The starting design was an antibody Fv, one heavy and one light variable domain, set against a DUF2218 domain-containing protein from an unclassified Rathayibacter. Every structure and binding effect described here came from computation, with nothing measured.

Target sequence: MIALRADVGGLDSRALPELLRRLRRHRHVQVGGRQWIAVLPEVGSVLLTDGAELVLDVLVERRALLPIVIDALEAELRRDGFRERLALRWSTPDAVPVPFR

Starting design: VH: DVQLQESGPSLVKPSQTLSLTCSVTGDTMMFLRWSWIRKFPGNRLEYMGYVHESGDTYYNPSLKSRISITRDTSKNQYYLDLNSVTTEDTATYYCANLLYGYWGQGTLVTVSA VL: DIVLTQSPATLSVTPGNSVSLSCRASQSVDDLLHWYQQKSHESPRLLIKYADTLESGIPSRFRGRGRGTRFRLSINSVETEDFGMYFCQQLGVKMNTFGGGTKLEIK

Predicted starting complex, target first:
């Protein structure tokens, strides 16, 4: 298992609330005051943490899948030009976030 | 509980456009990517391309000038158009999601005068 | 494009015996390789995902292994329902490719 993280900033004040709304259209469950787990097709389970930025944490089964999972997430974000309203930084952190543990 | 079904004509004349529909049914309609694959006589499989729910596409370079893959998300239908067909386009055509291994039944299309 | 070469092209076996099928990639695909079975007039059936992971509902007599450029599908104690075509598929970000297939037939 590999942890994949996206740190997402909004380039305008409405981008992050809209991103959260879009991601929660998928099957999801709230797991904290500002945390949800959503199930995205072709990506898997994503932990959403709502703070100053929106943090997306994904457990990826295999390191080789990282490019495919990243492309799937980016493709979801490109709908209707929405991706251009976001600033994303990808990383592979050493630890798996709670509640994935 | 996801099902894919191809439909369209079984016979197409040379130089015409081959047009097929993939209808998807099941629990969720938020699939990210739908592919078309064809199997030639002799069992050779060829990846043709995909359309993503967002509208992004990818086409096999060998078909790029002739192929179009489109979607109607309100109908959960995905379309293949292959222009200027020849007898070499005779094949069984499948729609699929290759990450999860979902395949339709396949539809045989014969290109003949 | 990544080329997948399957061998042998045809494999004859008596039910009850075991077989191994080969798939070779022209460049490394890590473990992003699926195995399918396809019987006459049927769609492909996913057997093994990611080189070695058995798909749900597939009998445990099927086993995959490999990484990089060399992959094998093993069938222990072949049953009569196992005869048909077997394909390997490389899973890519954009392009996907398929092997030429191995026909498994009764000896």
């Amino acid at each position: 298992m590999i942890a994949l993280r996206a740190d997402v900033g909004g380039l305008d004040s409405r981008a992050l609330p809209e991103l959260l709304r879009r991601l929660r259209r998928h099957r999801h469950v709230q797991v904290g005051g500002r945390q949800w787990i959503a199930v995205l097709p072709e990506v898997g389970s994503v932990l959403l943490t709502d703070g100053a930025e929106l943090v997306l944490d994904v457990l990826v089964e295999r390191r080789a899948l990282l490019p495919i999972v990243i492309d799937a997430l980016e493709a979801e974000l490109r709908r209707d030009g929405f991706r251009e309203r976001l600033a994303l930084r990808w990383s592979t952190p050493d630890a798996v976030p709670v509640p994935f543990r | 509980d996801v099902q894919l079904q191809e439909s369209g004509p079984s016979l197409v004349k040379p130089s015409q456009t081959l047009s097929l529909t993939c209808s998807v049914t099941g629990d969720t309609m938020m699939f990210l990517r739908w592919s078309w694959i064809r199997k030639f006589p002799g069992n050779r499989l060829e990846y043709m391309g995909y359309v993503h729910e967002s509208g992004d596409t990818y086409y096999n370079p060998s078909l790029k000038s002739r192929i179009s893959i489109t979607r109607d998300t309100s109908k959960n239908q995905y379309y293949l158009d292959l222009n200027s067909v020849t007898t070499e386009d005779t094949a069984t055509y499948y729609c699929a999601n290759l990450l999860y291994g979902y395949w339709g039944q396949g539809t045989l299309v014969t290109v003949s005068a | 494009d990544i080329v997948l070469t399957q061998s042998p092209a045809t494999l004859s076996v008596t039910p009850g015996n075991s077989v191994s099928l080969s798939c070779r990639a022209s460049q490394s695909v890590d473990d992003l390789l699926h195995w399918y079975q396809q019987k006459s007039h049927e769609s492909p059936r996913l057997l093994i995902k990611y080189a070695d992971t058995l798909e749900s509902g597939i009998p445990s007599r099927f086993r995959g292994r490999g990484r990089g450029t060399r992959f094998r599908l093993s069938i222990n104690s072949v049953e009569t329902e196992d005869f048909g075509m077997y394909f390997c598929q490389q899973l890519g970000v954009k392009m996907n490719t398929f092997g030429g297939g191995t026909k498994l037939e009764i000896k």

Residues are numbered sequentially along each chain, without an antibody numbering scheme. Binder residues are labelled heavy or light, and unlabelled residues belong to the target.

The heavy chain met the target's Pro41–Glu42 loop and reached along a neighbouring helix, forming salt bridges from heavy Arg33 to Asp71 and from heavy Asp56 to Arg78. The light chain covered that helix's nonpolar beginning, at Ala64, Leu65, Pro67 and Ile68. Light Asp31, Asp52 and Thr53 gathered around Arg62, while light Lys94 paired with Asp71. This design was the first incumbent, the best so far, against which a candidate was judged.

## Candidate 1

Arginine went in place of heavy Asn97, which hydrogen-bonded to Glu42, and valine in place of light Leu32, which packed on Ala64 and Leu65. Carrying these mutations, the Fv was predicted to be a much weaker binder than the incumbent.

No reliable pose emerged. Arginine may have been too long for the space despite its complementary charge, or valine too short to reach the helix.

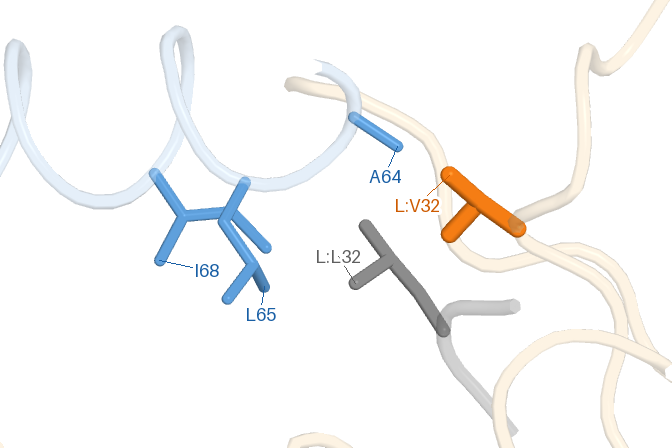
Valine in place of light Leu32 near Ala64, Leu65 and Ile68, with the old side chain gray, the new one orange and target residues blue. Only one of the repeated predictions is pictured each time, with dashes for its possible hydrogen bonds; a bond that most other predictions lack is treated as absent in the text.

## Candidate 2

Tyrosine replaced heavy Arg33, which bridged to Asp71 and bonded through its backbone to Glu42. Phenylalanine replaced heavy Tyr100, which grazed Pro41 and Glu42. In simulations of the complex, this variant bound far less favorably than the incumbent.

Its placement was uncertain. Removing a positive charge from beside two target acids was a plausible cause, though the lost tyrosine hydroxyl could also have mattered.

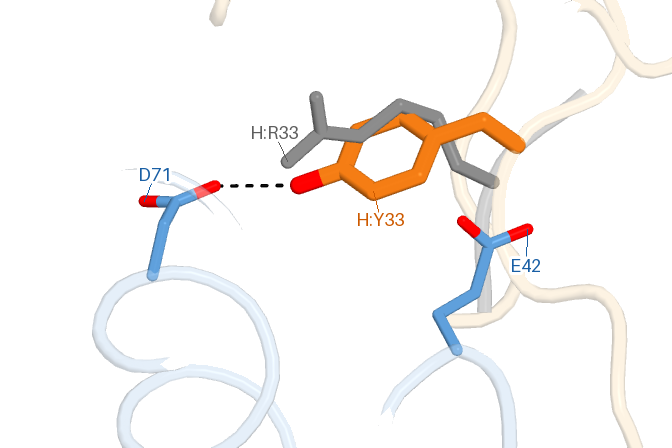
Tyrosine in place of heavy Arg33, beside Glu42 and Asp71.

## Candidate 3

Tyrosine went in place of heavy His52, which packed on Ala75. Glutamates replaced light Asp30, against Ala64, and light Asp31, paired with Arg62. Predicted binding went up, and this candidate became the incumbent.

Heavy Tyr52 spread across Asp71, Ala72 and Ala75 and hydrogen-bonded to Asp71. Light Glu31 kept its salt bridge and added packing on Arg62, while light Glu30 stayed on Ala64. Small alanines leave room for a broad ring, and the added coverage at heavy 52 and light 31 may have outweighed the loss of the heavy Asp56–Arg78 bridge.

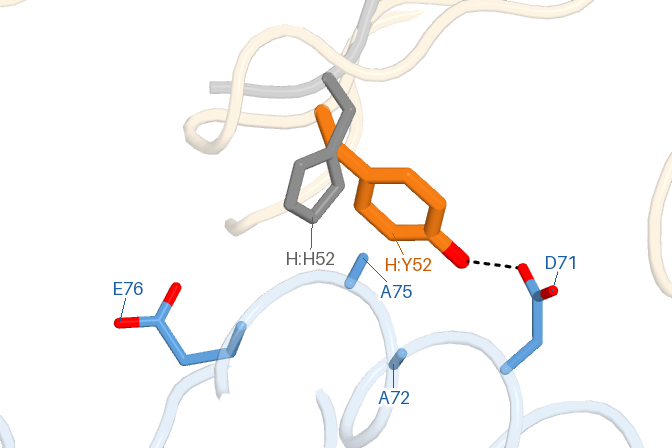
Tyrosine in place of heavy His52, with Asp71, Ala72, Ala75 and Glu76.

## Candidate 4

Glutamate replaced heavy Asp27, which brushed Arg27, and tryptophan replaced heavy Phe31, which brushed Pro41 and Glu42. Another glutamate replaced heavy Ser54, which rested on Ala75 and Arg79. With these mutations, the binder was expected to bind less tightly.

The tryptophan packed on His26 and Pro41, but neither glutamate found a steady partner. Heavy Tyr52 left Asp71 for Glu76, and heavy Leu32 lost its backbone bond to Glu42. The new contacts apparently did not repay those disrupted.

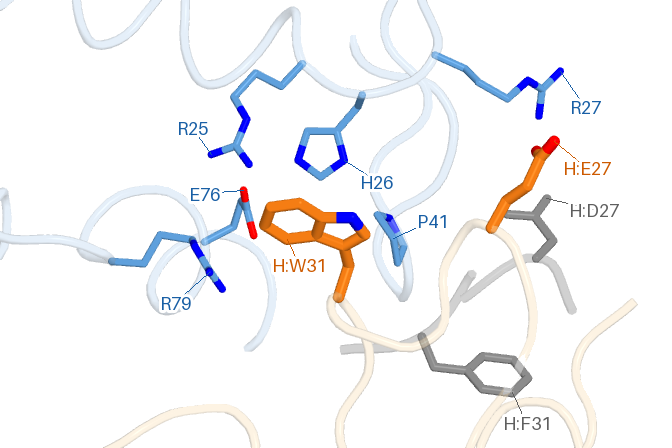
Tryptophan in place of heavy Phe31 and glutamate in place of heavy Asp27, near His26, Arg27 and Pro41, with the old binder overlaid on the new pose.

## Candidate 5

Glutamate again replaced heavy Asp27, at the fringe near Arg27. Asparagine replaced heavy Leu99, which packed on Glu42, and lysine replaced light Glu30, on Ala64. The resulting Fv was probably a weaker binder than the incumbent.

Heavy Glu27 made no lasting contact, and the asparagine only grazed Glu42. The lysine still packed on Ala64, but neighbouring light Glu31 lost its bridge to Arg62, perhaps because the added positive charge competed for it.

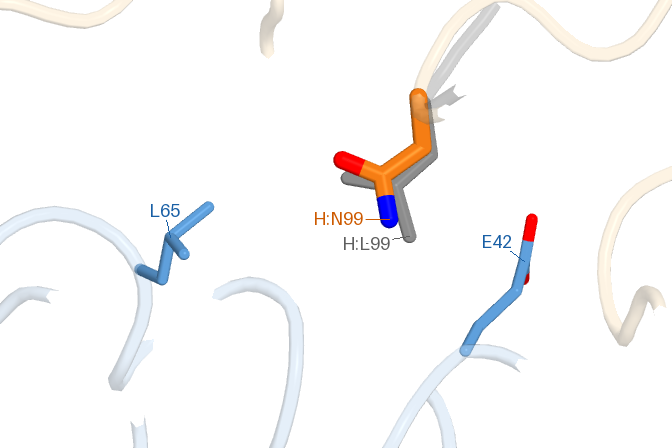
Asparagine in place of heavy Leu99, with Glu42 and Leu65.

## Candidate 6

Tryptophan went in place of heavy Leu32, which lay against Pro41 and Glu42. Aspartate replaced light Tyr50, which covered Arg62 and Leu65, and asparagine replaced light Gly92, barely in reach of Ile68. The simulated variant bound far less favorably than the incumbent.

No dependable arrangement was found. Two positions had grown and an aromatic surface had gone, so either crowding or lost packing could have been responsible.

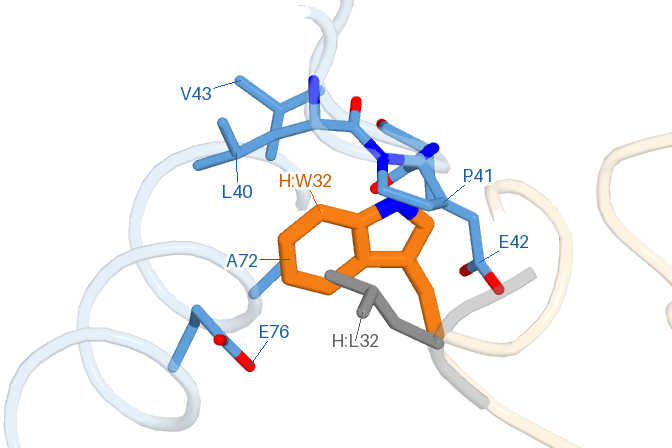
Tryptophan in place of heavy Leu32, overlaid on the earlier pose near Pro41, Glu42 and Ala72.

## Candidate 7

Tyrosine again replaced heavy Arg33, whose backbone bonded to Glu42, and glutamine replaced light Thr53, a hydrogen-bond partner of Arg62. Computed binding went down sharply.

The pose was unresolved. Tyrosine at heavy 33 had now appeared in two large declines, which cast suspicion on it without isolating it.

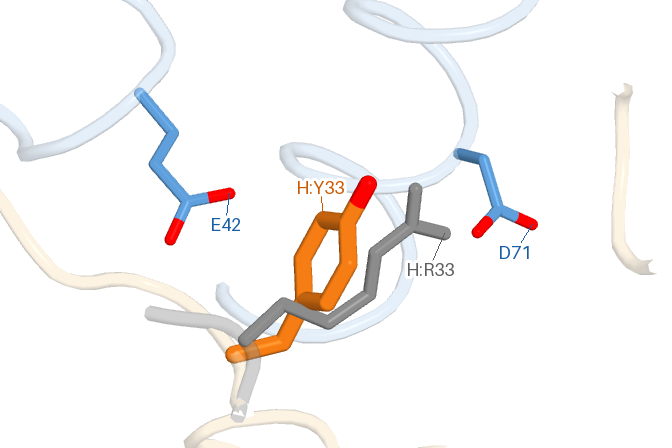
Tyrosine in place of heavy Arg33, overlaid on the earlier pose beside Glu42 and Asp71.

## Candidate 8

Phenylalanine replaced heavy Met30, which skimmed Pro41 and Glu42, and glutamine replaced heavy Leu32, which packed on both. Tryptophan replaced heavy Tyr52, on Asp71, Ala72 and Ala75. With these mutations, the binder was expected to bind much more tightly, and it became the incumbent.

Heavy Phe30 packed on Val39 and made a backbone-to-backbone bond with Glu42. Heavy Gln32 kept leucine's contacts and added hydrogen bonds to the backbones of Pro41 and Ala72, linking the target's loop and helix. The tryptophan covered the same helical patch without tyrosine's hydrogen bond. Satisfying exposed target backbone probably helped, although the mutations' separate shares were unknown.

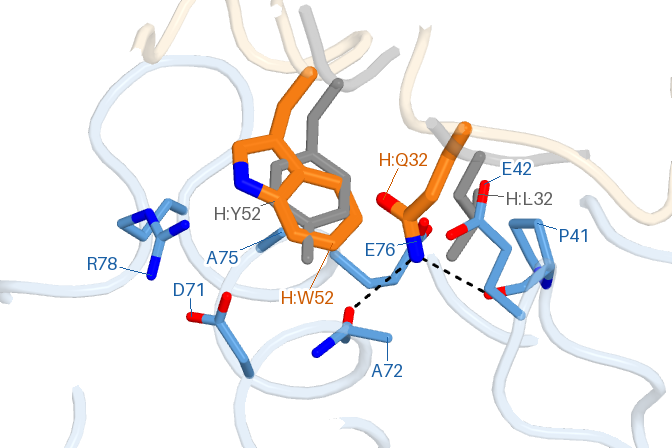
Glutamine in place of heavy Leu32 and tryptophan in place of heavy Tyr52, with Pro41, Glu42, Asp71, Ala72 and Ala75.

## Candidate 9

Serine replaced heavy Arg33 and isoleucine replaced heavy Tyr100, both in contact with Glu42. Aspartate returned in place of light Glu31, the partner of Arg62. Carrying these mutations, the Fv was predicted to be a far weaker binder.

No convincing pose appeared. Aspartate had bridged to Arg62 in the starting design, so the heavy mutations were the likelier cause.

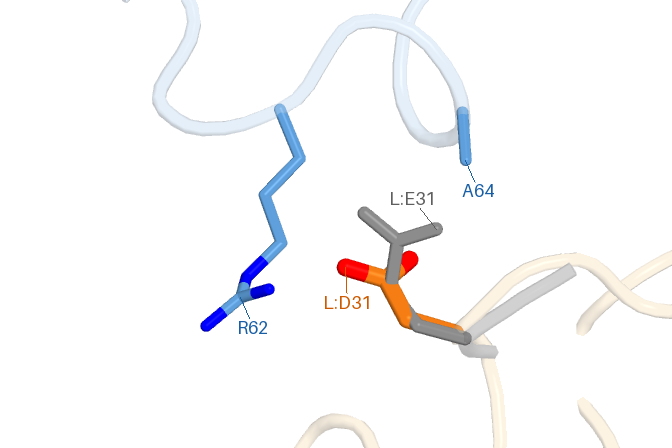
Aspartate in place of light Glu31, overlaid on the earlier pose with Arg62 and Ala64.

## Candidate 10

Aspartate returned in place of light Glu30, on Ala64, and threonine replaced light Val93, which packed on Pro67, Ile68 and Asp71. In simulations, this variant bound far less favorably than the incumbent.

The aspartate still touched Ala64, while the threonine kept Pro67 and Ile68 but lost Asp71. Farther away, heavy Phe30 lost its hold on Val39 and Glu42. A hydroxyl may have suited the nonpolar patch poorly, but the local contacts did not explain so large a drop.

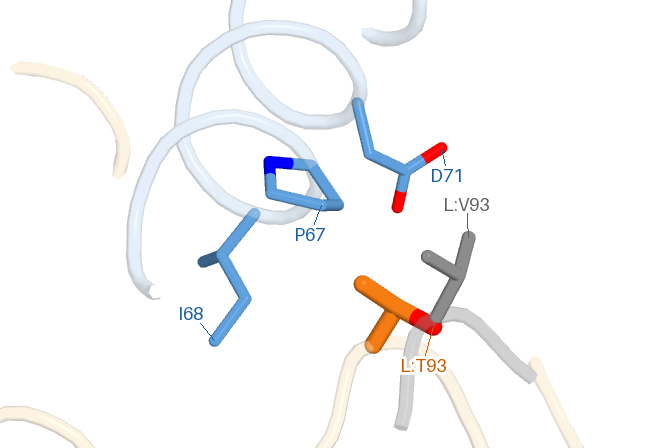
Threonine in place of light Val93, with Pro67, Ile68 and Asp71.

## Candidate 11

Isoleucine replaced heavy Phe31, marginally in touch with Pro41 and Glu42, and histidine replaced heavy Leu99, on Glu42. Lysine replaced light Leu32, on Ala64 and Leu65. Predicted binding fell steeply.

The complex could not be modelled with confidence. Lysine brought a charge to a nonpolar patch near the positive Arg62, which made it a reasonable suspect.

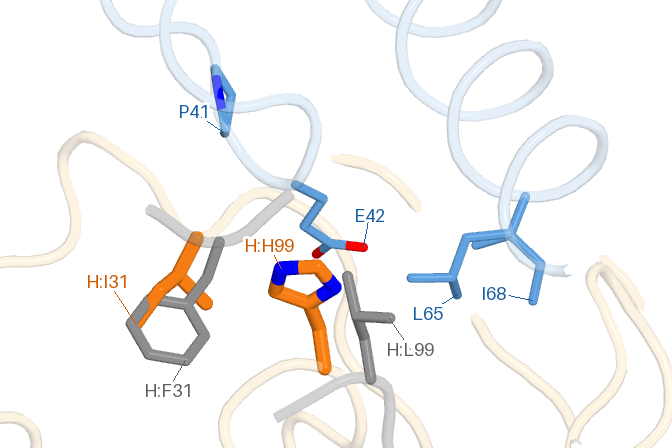
Histidine in place of heavy Leu99 and isoleucine in place of heavy Phe31, overlaid on the earlier pose near Pro41, Glu42, Leu65 and Ile68.

## Candidate 12

Arginine replaced heavy Ser54, which lay against Arg78 and Arg79. Valine replaced light Glu30, on Ala64, and isoleucine replaced light Thr53, bonded to Arg62. The binder was expected to bind much less tightly.

Its position was left in doubt. The new arginine may have repelled the target's arginine pair, and isoleucine had no hydroxyl to offer Arg62.

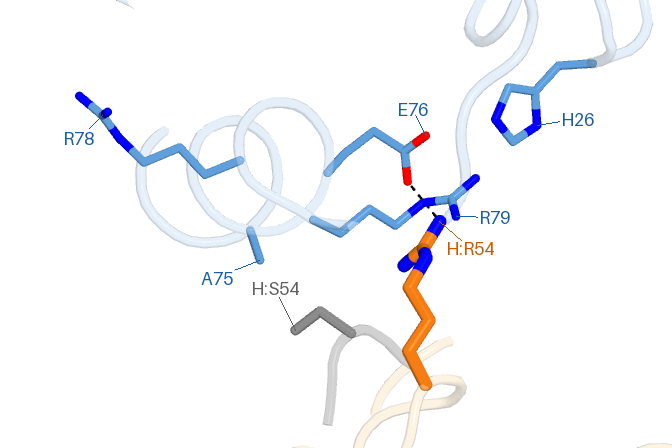
Arginine in place of heavy Ser54, near Ala75, Glu76, Arg78 and Arg79.

## Candidate 13

Aspartate replaced heavy Ser54, beside Arg78 and Arg79, and isoleucine replaced light Glu30, on Ala64. Arginine replaced light Val93, on Pro67, Ile68 and Asp71. This Fv was probably a much weaker binder than the incumbent.

No trustworthy pose resulted. Both new charges looked complementary to nearby target residues, but arginine may have overfilled valine's site. Candidates with either charge at heavy 54 had now declined, hinting that a small neutral residue fitted better.

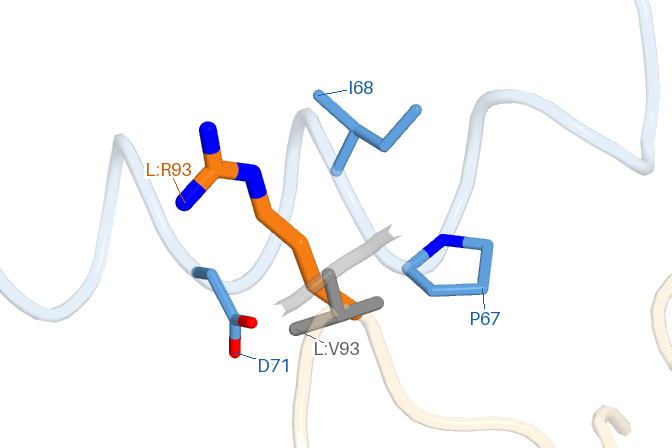
Arginine in place of light Val93, with Pro67, Ile68 and Asp71.

## Candidate 14

Serine replaced heavy Tyr100, which packed on Glu42. Isoleucine replaced light Leu32, on Ala64 and Leu65, and phenylalanine replaced light Tyr50, on Arg62 and Leu65. In simulations, the variant bound far less favorably.

Again the pose was unreliable. Serine removed an entire ring, the most drastic change, though the subtler light mutations could not be cleared.

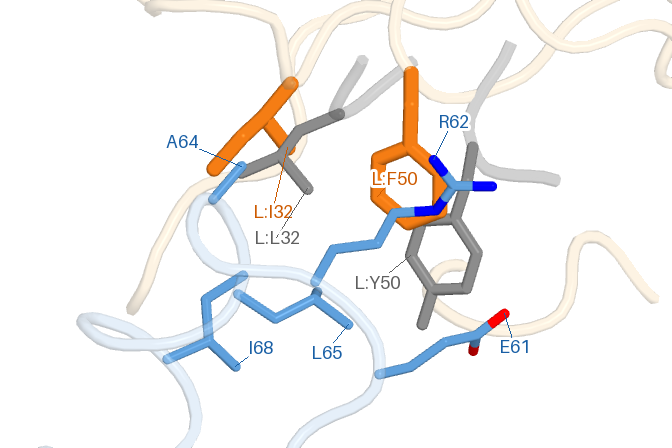
Phenylalanine in place of light Tyr50 and isoleucine in place of light Leu32, with Arg62, Ala64 and Leu65.

## Candidate 15

Isoleucine replaced heavy Phe31, which grazed Pro41 and Glu42, and glutamate replaced light Asp52, by now barely in contact with Arg62. Predicted binding stayed about level, and the incumbent was kept.

The isoleucine remained peripheral and the glutamate had no steady contact, so little seemed at stake at either position. This suggested that candidate 11 had suffered from its other mutations.

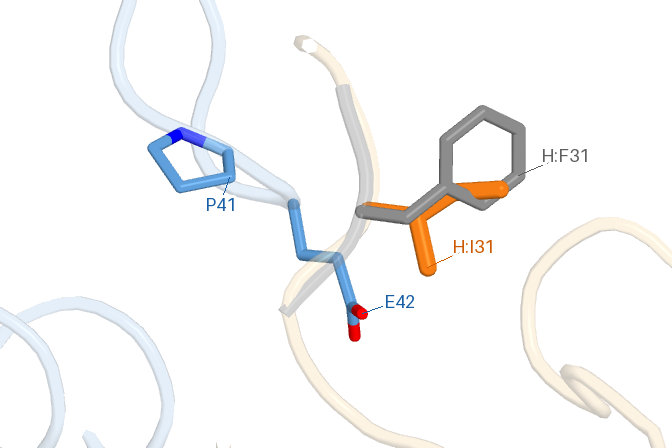
Isoleucine in place of heavy Phe31, beside Pro41 and Glu42.

## Candidate 16

Histidine replaced heavy Phe30, which packed on Val39 and bonded to the Glu42 backbone. Isoleucine replaced heavy Leu99, on Glu42. With these mutations, the binder was expected to bind more tightly, and it became the incumbent.

The histidine settled on Val43 and Gly44, while the isoleucine only brushed Ile68. Heavy Phe31, previously marginal, now packed on Val69 and made backbone-to-backbone bonds with Pro41 and Glu42, although heavy Gln32 gave up some of its bonds there. The gain plausibly came from this reseating of the first heavy loop, which either mutation could have prompted.

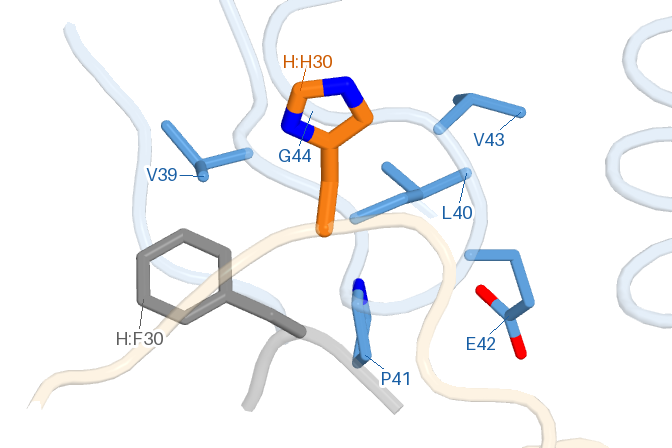
Histidine in place of heavy Phe30, along the target from Val39 to Gly44.

## The final design

Candidate 16 was the best overall, with a confidently modelled interface and much stronger predicted binding than the start. It carried forward heavy His30, Gln32, Trp52 and Ile99, and light Glu30 and Glu31.

Final design: VH: DVQLQESGPSLVKPSQTLSLTCSVTGDTMHFQRWSWIRKFPGNRLEYMGYVWESGDTYYNPSLKSRISITRDTSKNQYYLDLNSVTTEDTATYYCANLIYGYWGQGTLVTVSA VL: DIVLTQSPATLSVTPGNSVSLSCRASQSVEELLHWYQQKSHESPRLLIKYADTLESGIPSRFRGRGRGTRFRLSINSVETEDFGMYFCQQLGVKMNTFGGGTKLEIK

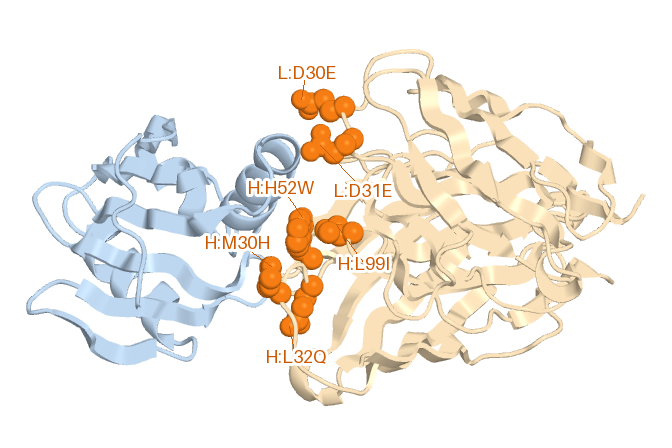
The whole final complex, with the target pale blue, the binder pale orange and the side chains that differ from the start as orange spheres.

## What the predictions favored

The predictions favored a first heavy loop that paired with the Pro41–Glu42 backbone, with rings at heavy 30 and 31 and glutamine at heavy 32. They also favored a large aromatic at heavy 52, lying over Ala72 and Ala75 and able to hydrogen-bond to Asp71. On the light chain, Leu32, Tyr50, Leu91 and Val93 supplied nonpolar cover from Ala64 to Ile68. Polar partners completed the interface: light Glu31 and Thr53 for Arg62, light Lys94 for Asp71, and heavy Asp56 for Arg78.

The changes to avoid were charge at heavy 54, polar or charged residues at light 32 and 93, and replacement of heavy Arg33 or Tyr100. Each was tested only alongside other mutations, so these remained inferences. Overall, the predictions favored close fit and backbone hydrogen bonding over simply adding opposite charges.